Biochemist: The target is V-type proton ATPase subunit E from the Terrabacteria group: MKKPIFERITEEAKKEAALLVKETKSEASRILKAGKDAISAQNESELTEAKAKSVERVRQYKERNEKGLDNYKEQVRQEIVVSIFDEVVNKLANLEGEELLKFVTNLIAKEKVKGDEVMHVSARNFKKFVTALSSKKDATNLDLLNKKDAKYNFTLSKEPTHVAEGFLLSTPQYDLIFDFKEIVINYQKKHEQRIYNELFKDE

The starting minibinder is: SSEMTDEELKREIKYKLMVAILVKAAINGISPDAYLDNFDAKVDRLLRAARGEEDAGDDDDDEVEVEVEGKIYTLRLHP

Folding the sequences together gives this model.
């Protein structure tokens, strides 16, 4: 039995509406899946980038720490070298007897002297210089020094000098200053690289 | 009190020997280069002496005295 024409039109309209709803739900599902896939891909890319940045940050941190340690090691090495030369000054400042005579003799021998200059030392060092340079402990008779060269006729003045560690050779025309600290500074300039190398070549 | 390892003692010996060499060279009015030759061997000899294994020393003008752990040792600067 054929259905009335209005019922058939209504049934076809319902089928078309149902198909449209089904197609709309299918399209919404495809859009939702594409969005989820895009978010997942972006999250993976962001995680990969974050990991790469983290690895680079750790590498840079390690590099900065290594450079800082190297700079500290070099600073300590320089301080050791300075300390060595400070101790050399201290040892020379405390010389007495034959060693002091030898040091004074060798310092004077490297300079152009007349041979009759008057020596001055600090008040604190007067006695040890008289004792080292004179067999009779007589400041006017520095025989142990003066026998080193036929032209030498040095005397030691009782008038002190401002040179804390060392001596002064004086005439009316000039002064020759033998400051042990300055002598060691000049010695350091000549030999520091060799000394540094010997101290640290196994480190 | 502090305890020194052999490495710490060796560094102290290097320091003190270097001071002694430079003082001796300055007193003699010469370059320290000859005294610095075989520096590591001189350091090792002083280390052995400090540990009770010291060699017999000679008397000559090119000797230095080095204090290690409160004891004074004499080292010849030339072989």
């Amino acid at each position: 039995m054929k259905k009335p024409i209005f019922e058939r039109i209504t049934e076809e309209a319902k089928k078309e509406a149902a198909l449209l709803v089904k197609e709309t739900k299918s399209e919404a599902s495809r859009i939702l899946k594409a969005g989820k896939d895009a978010i997942s891909a972006q999250n993976e890319s962001e995680l990969t980038e974050a990991k790469a940045k983290s690895v680079e940050r750790v590498r840079q941190y390690k590099e900065r720490n290594e450079k800082g340690l190297d700079n500290y090691k070099e600073q300590v090495r320089q301080e050791i070298v300075v300390s060595i030369f400070d101790e050399v000054v201290n040892k020379l400042a405390n010389l007495e007897g034959e060693e002091l005579l030898k040091f004074v003799t060798n310092l004077i021998a490297k300079e152009k002297v007349k041979g009759d200059e008057v020596m001055h030392v600090s008040a604190r060092n007067f006695k040890k210089f008289v004792t080292a340079l004179s067999s009779k402990k007589d400041a006017t008779n520095l025989d142990l020094l003066n026998k080193k060269d036929a032209k030498y006729n040095f005397t030691l003045s009782k008038e002190p000098t401002h040179v804390a560690e060392g001596f002064l050779l004086s005439t009316p025309q000039y002064d020759l200053i033998f400051d042990f600290k300055e002598i060691v500074i000049n010695y350091q300039k000549k030999h520091e690289q060799r000394i540094y190398n010997e101290l640290f070549k196994d480190e | 009190s502090s305890e020194m390892t052999d490495e710490e003692l060796k560094r102290e010996i290097k320091y003190k020997l270097m001071v002694a060499i430079l003082v001796k060279a300055a007193i003699n009015g010469i370059s320290p280069d000859a005294y610095l030759d075989n520096f590591d061997a001189k350091v090792d000899r002083l280390l052995r002496a400090a540990r009770g294994e010291e060699d017999a020393g000679d008397d000559d003008d090119d000797e230095v005295e080095v204090e290690v752990e409160g004891k004074i040792y004499t080292l010849r600067l030339h072989p």

Structural biologist: The structures and binding outcomes here are all predictions, with no measurements behind them.

Biochemist: Binder D37 forms a salt bridge with target R194, binder I30's backbone hydrogen-bonds to target Y187, and K14 and A25 only graze the target. Does K14->V/A25->M/I30->F/D37->Q qualify as an improvement?

Structural biologist: It doesn't; predicted binding falls, so the start remains the parent. V14 meets target L199 and F30 meets I183 and Y187 (residues numbered 80 upward are always the target's). These gains may not repay the lost bridge.

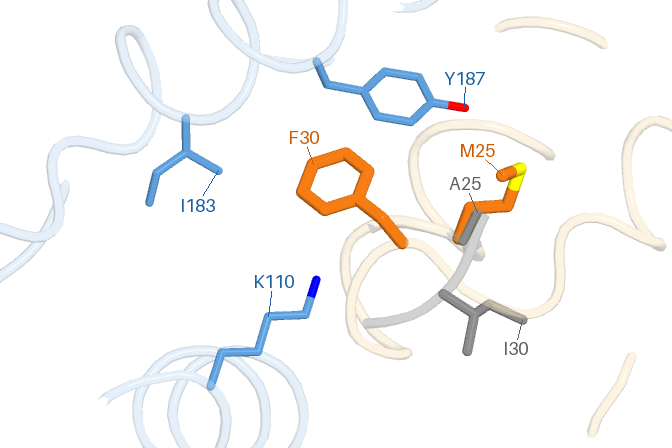
I30->F and A25->M near target I183 and Y187, with old side chains gray, new ones orange and target residues blue. Here and below, any dashes link polar atoms that lie close in one sampled model; the description keeps to bonds found in a majority of the models.

Biochemist: S31 brushes Y187 and H191, P32 rests on both, F39 touches E198, and D40 pairs with K201. Would S31->T/P32->F/F39->Y/D40->F strengthen binding?

Structural biologist: No, it is predicted to weaken. F32 adds I195 and F40 meets R194 and E198, but M18 and L22 each lose a hydrophobic contact, suggesting a disturbed fit.

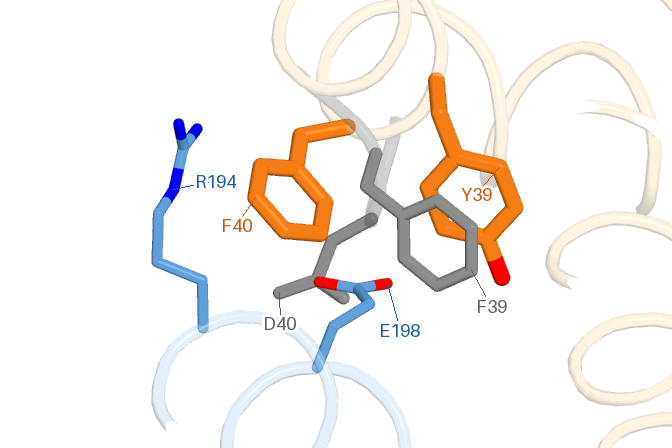
D40->F and F39->Y near target R194 and E198, with the old binder overlaid on the new pose.

Biochemist: K14 grazes L199, Y15 hydrogen-bonds to S83, and P32 touches Y187 and H191. What is expected of K14->M/Y15->F/P32->W?

Structural biologist: No real effect. M14 settles against L199 and W32 adds V88 and V184, perhaps offsetting the hydrogen bonds lost with Y15's hydroxyl.

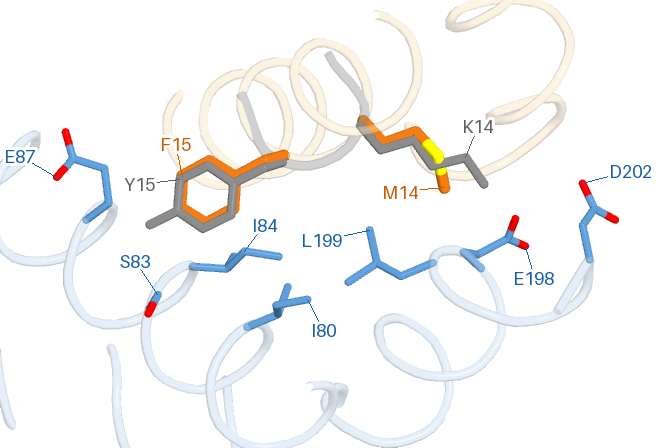
Y15->F and K14->M near target S83, I84 and L199.

Biochemist: M18 touches I84, I195 and L199, S31 and P32 adjoin H191, and D33 pairs with R194. What does M18->I/S31->Y/P32->F/D33->Y do to affinity?

Structural biologist: It reduces predicted affinity. I18 keeps those partners and Y33 hydrogen-bonds to H191, but both salt bridges to R194 disappear, a plausible cost.

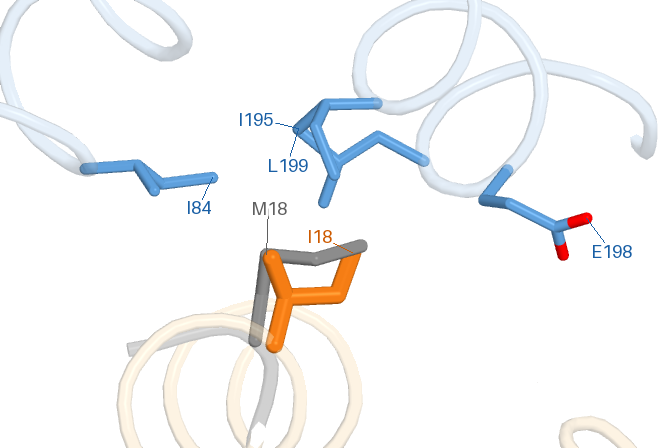
M18->I near target I84, I195 and L199.

Biochemist: R11 grazes E203, A26 touches L92, I30's backbone bonds to Y187, and D40 pairs with K201. Does R11->Y/A26->I/I30->Q/D40->E count as a gain?

Structural biologist: It doesn't; computed binding is flat. Y11 hydrogen-bonds to E203 and I26 reaches F103 and Y187, possibly balancing the bridges lost at binder positions 37 and 40.

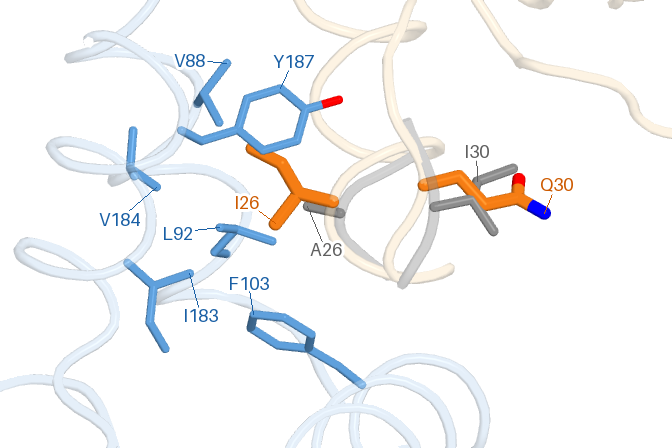
A26->I and I30->Q near target L92, F103 and Y187.

Biochemist: D33 and L36 engage R194, D40 pairs with K201, and R11 skims E203. Would the binder hold more tightly with R11->K/D33->K/L36->K/D40->F?

Structural biologist: No, modelled binding weakens. R194 loses both acidic partners and gains K36 as a neighbour, so repulsion probably contributes.

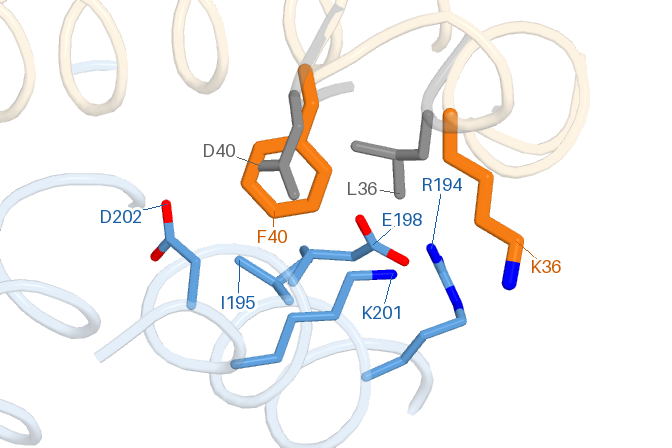
D40->F and L36->K near target R194, K201 and D202.

Biochemist: M18, V19 and L22 cover a patch including I84, V88 and I195, while A26 touches L92. What should I expect from M18->Q/V19->W/L22->F/A26->Y?

Structural biologist: Greatly diminished predicted binding. Y26 reaches widely, from V88 to Y187, but Q18 loses L199, W19 loses I84, and G29 and I30 lose their backbone hydrogen bonds. The rings together may be too bulky.

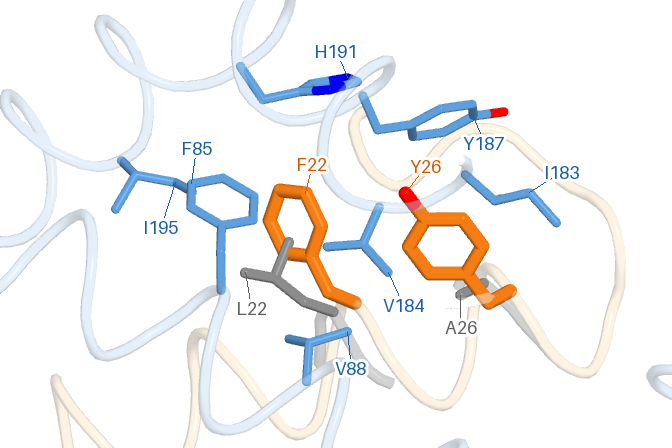
L22->F and A26->Y near target F85, V88 and Y187.

Biochemist: M18 reaches L199, P32 touches H191, and F39 touches E198. How does M18->Y/P32->E/F39->W affect affinity?

Structural biologist: It leaves computed affinity about level. E32 pairs with K190 and W39 hydrogen-bonds to E198, perhaps compensating as Y18 loses L199 and D33 its bridge.

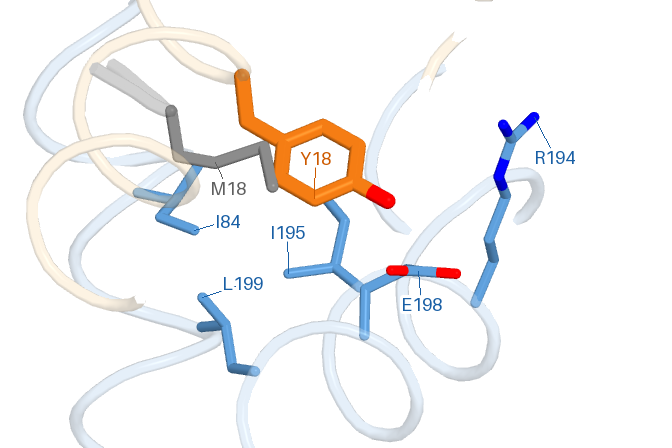
M18->Y near target I84, I195 and E198.

Biochemist: L22 sits against F85, V88 and I195, I30 and P32 contact Y187, and L36 touches R194. Does L22->Q/I30->L/P32->G/L36->P make the cut?

Structural biologist: No; predicted binding drops. Q22 hydrogen-bonds to Y187 but leaves F85, while G32 and P36 keep little contact. Poorer nonpolar packing is a likely cause.

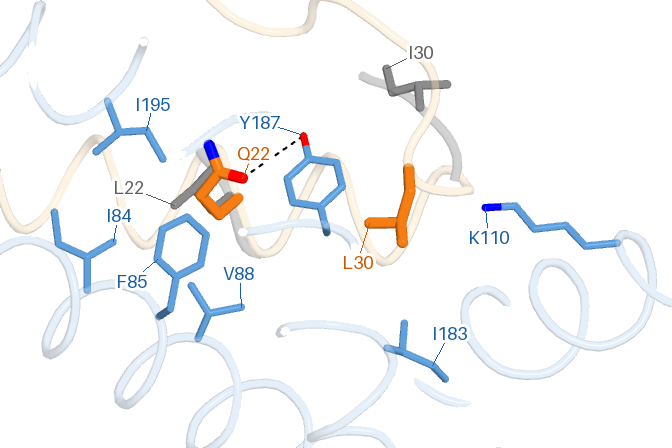
L22->Q and I30->L near target F85, V88 and Y187.

Biochemist: V19 touches I84, E87 and K91, A25 grazes Y187, and D37 pairs with R194. Would V19->R/A25->W/D37->E bind more strongly?

Structural biologist: No, it is expected to bind more weakly. R19 pairs with E87 and W25 meets Y187 and H191, but losing position 37's bridge and Y15's bonds to S83 may outweigh that.

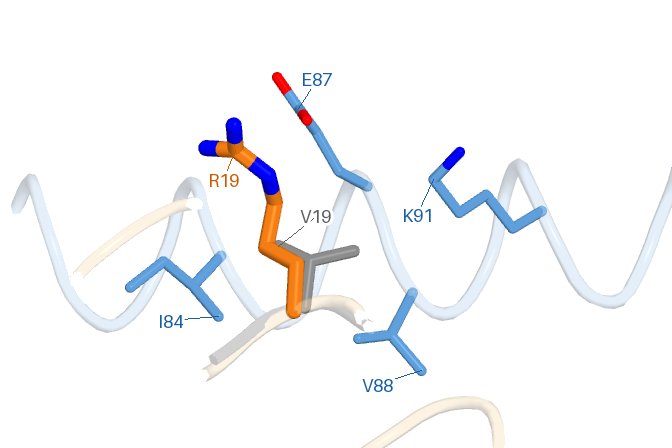
V19->R near target I84, E87 and K91.

Biochemist: V19 lies against I84, A26 against L92, and E63 has no lasting target contact. What is the expected effect of V19->I/A26->L/E63->T?

Structural biologist: Essentially none. I19 keeps valine's partners and L26 switches to Y187. Y15 trades S83 for I80 and L199, possibly an even exchange.

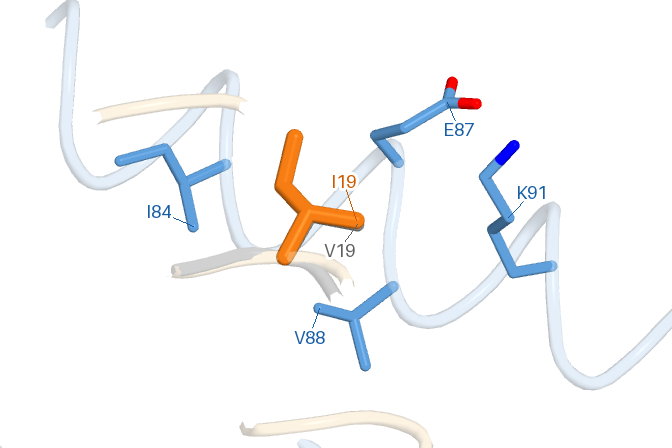
V19->I near target I84, E87 and K91.

Biochemist: K10 has no steady partner, S31 brushes H191, and V19 and A26 touch I84 and L92 respectively. What does K10->E/V19->I/A26->L/S31->E do?

Structural biologist: Predicted affinity stays about the same. E31 pairs with K190 and hydrogen-bonds to H191, but E10 approaches negatively charged D202, which may cancel the benefit.

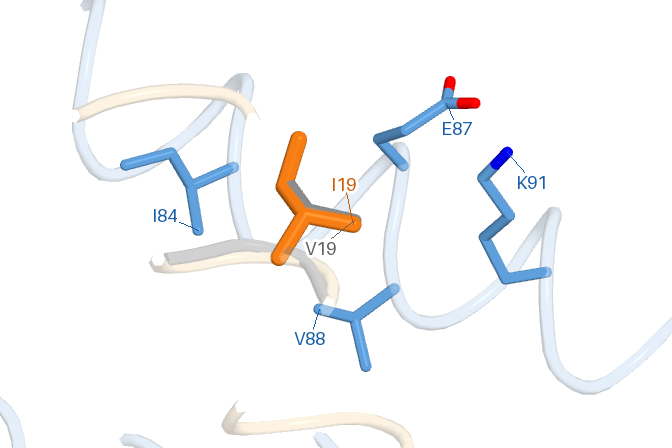
V19->I beside target I84, V88 and K91.

Biochemist: V19 spans I84, E87 and K91, A26 touches L92, and F39 touches E198. Does V19->A/A26->L/F39->R qualify as a gain?

Structural biologist: It doesn't; computed binding declines. Small A19 retains only E87, and R39 pairs with E198 but nears positive K201. Either could contribute.

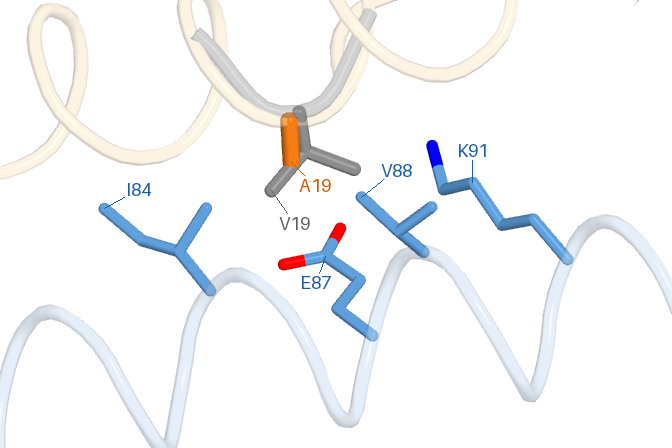
V19->A near target I84, E87 and K91.

Biochemist: Again, V19 touches I84, A26 touches L92, S31 brushes H191, and E63 lacks a partner. Would V19->I/A26->L/S31->E/E63->S strengthen binding?

Structural biologist: Yes, predicted binding strengthens, and this variant becomes the parent. I19 keeps its contacts, L26 meets Y187, and E31 engages K190 and H191. That pairing may help now that E10 is absent, though S63, with no steady contact, also differs.

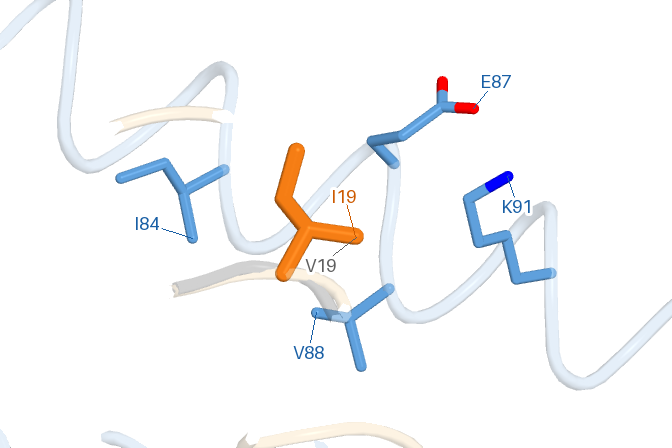
V19->I among target I84, E87, V88 and K91.

Biochemist: V23 touches V88 and K91, I30's backbone bonds to Y187, and E31 pairs with K190. What is expected from V23->R/I30->Y/E31->W?

Structural biologist: Little change from the new parent. Y30 keeps the backbone bond and W31 rests on H191; R23's new bridge to E99 may replace the one lost to K190.

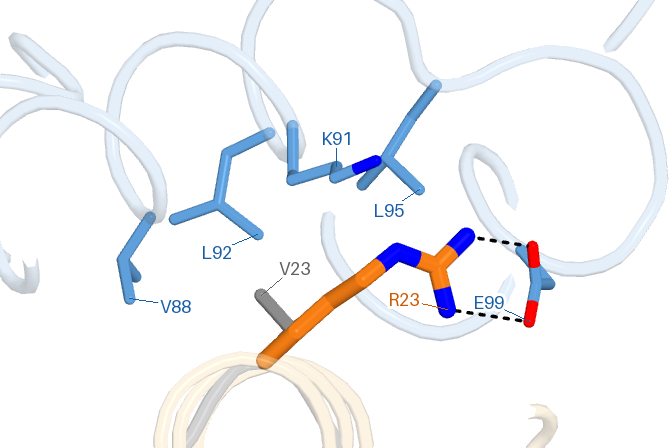
V23->R near target V88, K91 and E99.

Biochemist: L26 touches Y187, I27 contacts L95, E99, K102 and F103, and G57 has no steady partner. What does L26->I/I27->P/G57->D do to affinity?

Structural biologist: Modelled affinity hardly moves. I26 keeps Y187, while P27 touches L92 and F103 and retains the backbone bond to N106, apparently enough to preserve the fit.

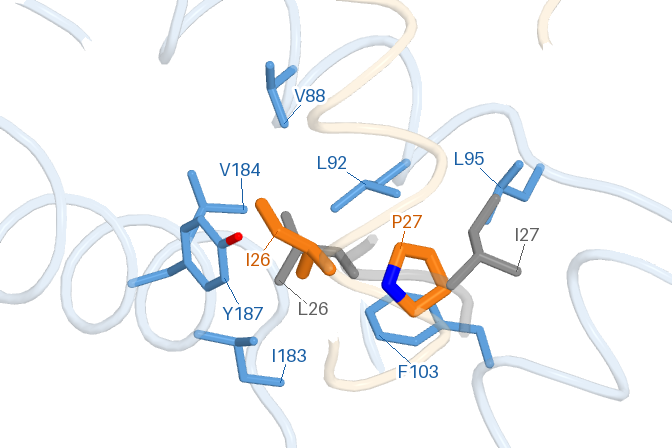
I27->P and L26->I near target L92, F103 and Y187.

Biochemist: Binder V43, G57 and P79 make no lasting target contact. Does V43->S/G57->N/P79->N count as an improvement?

Structural biologist: It does; predicted binding rises, making this the parent. The new residues make no steady contact either. Elsewhere, K14 trades D202 for L199, and D40 leaves both E198 and K201. The contacts don't clearly explain the gain.

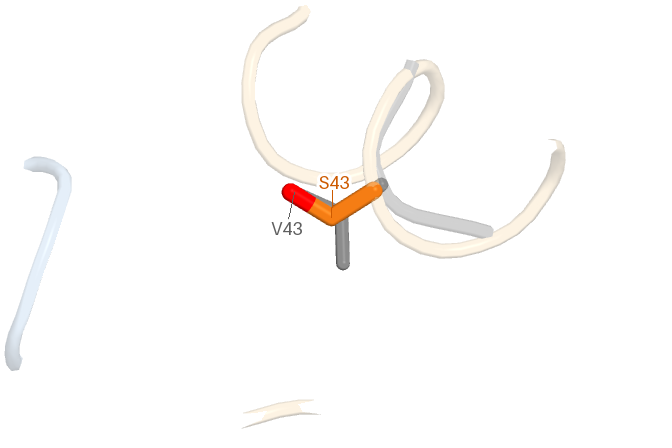
V43->S, with no target residue close enough to draw.

Biochemist: P32 touches Y187 and H191, D33 now only grazes H191 and R194, and F39 touches E198. Would P32->Y/D33->Q/F39->H tighten binding?

Structural biologist: No, predicted binding weakens sharply. Y32 adds I195 and Q33 hydrogen-bonds to R194, but D37's bridge and E31's packing against H191 vanish. Those losses may contribute, though no substitution is isolated.

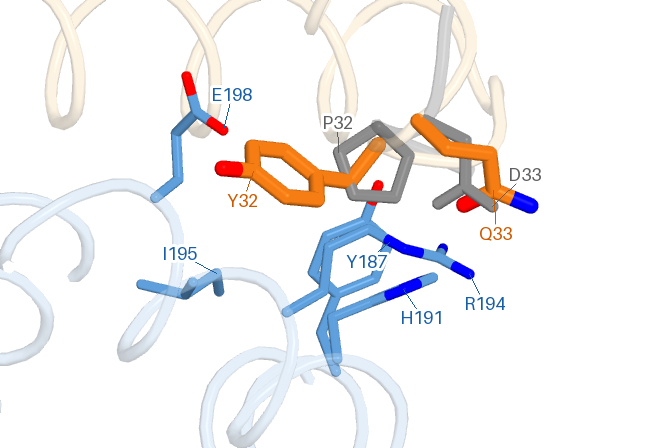
P32->Y and D33->Q near target Y187, H191 and R194.

Biochemist: Which design comes out best overall?

Structural biologist: The predictions favor the one carrying V19->I/A26->L/S31->E/E63->S plus V43->S/G57->N/P79->N: SSEMTDEELKREIKYKLMIAILVKALINGIEPDAYLDNFDAKSDRLLRAARGEEDANDDDDDSVEVEVEGKIYTLRLHN

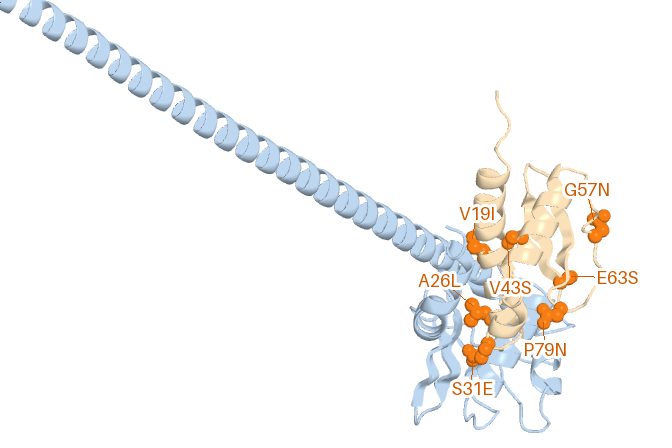
The final complex, with the target pale blue, the binder pale orange and side chains changed from the start as orange spheres.

Biochemist: So what does this target want from a binder?

Structural biologist: The predictions favor a first helix with moderately sized hydrophobic side chains at 18, 19, 22, 23, 26 and 27, covering target I84, F85, V88, F103, Y187 and I195, with Y15 hydrogen-bonding to S83. The backbone of binder residues 27 to 30 bonds to N106, K110 and Y187. Beyond that, nonpolar P32, L36 and F39 lie along the target, and acidic E31 and D37 complement K190 and R194.

They disfavor combinations that crowd the first helix with rings, shrink position 19, make 22 polar or put positive charge beside R194. Variants losing D37's bridge usually fare worse, and none with an aromatic at 32 improves. Because substitutions come in groups, these preferences remain inferences.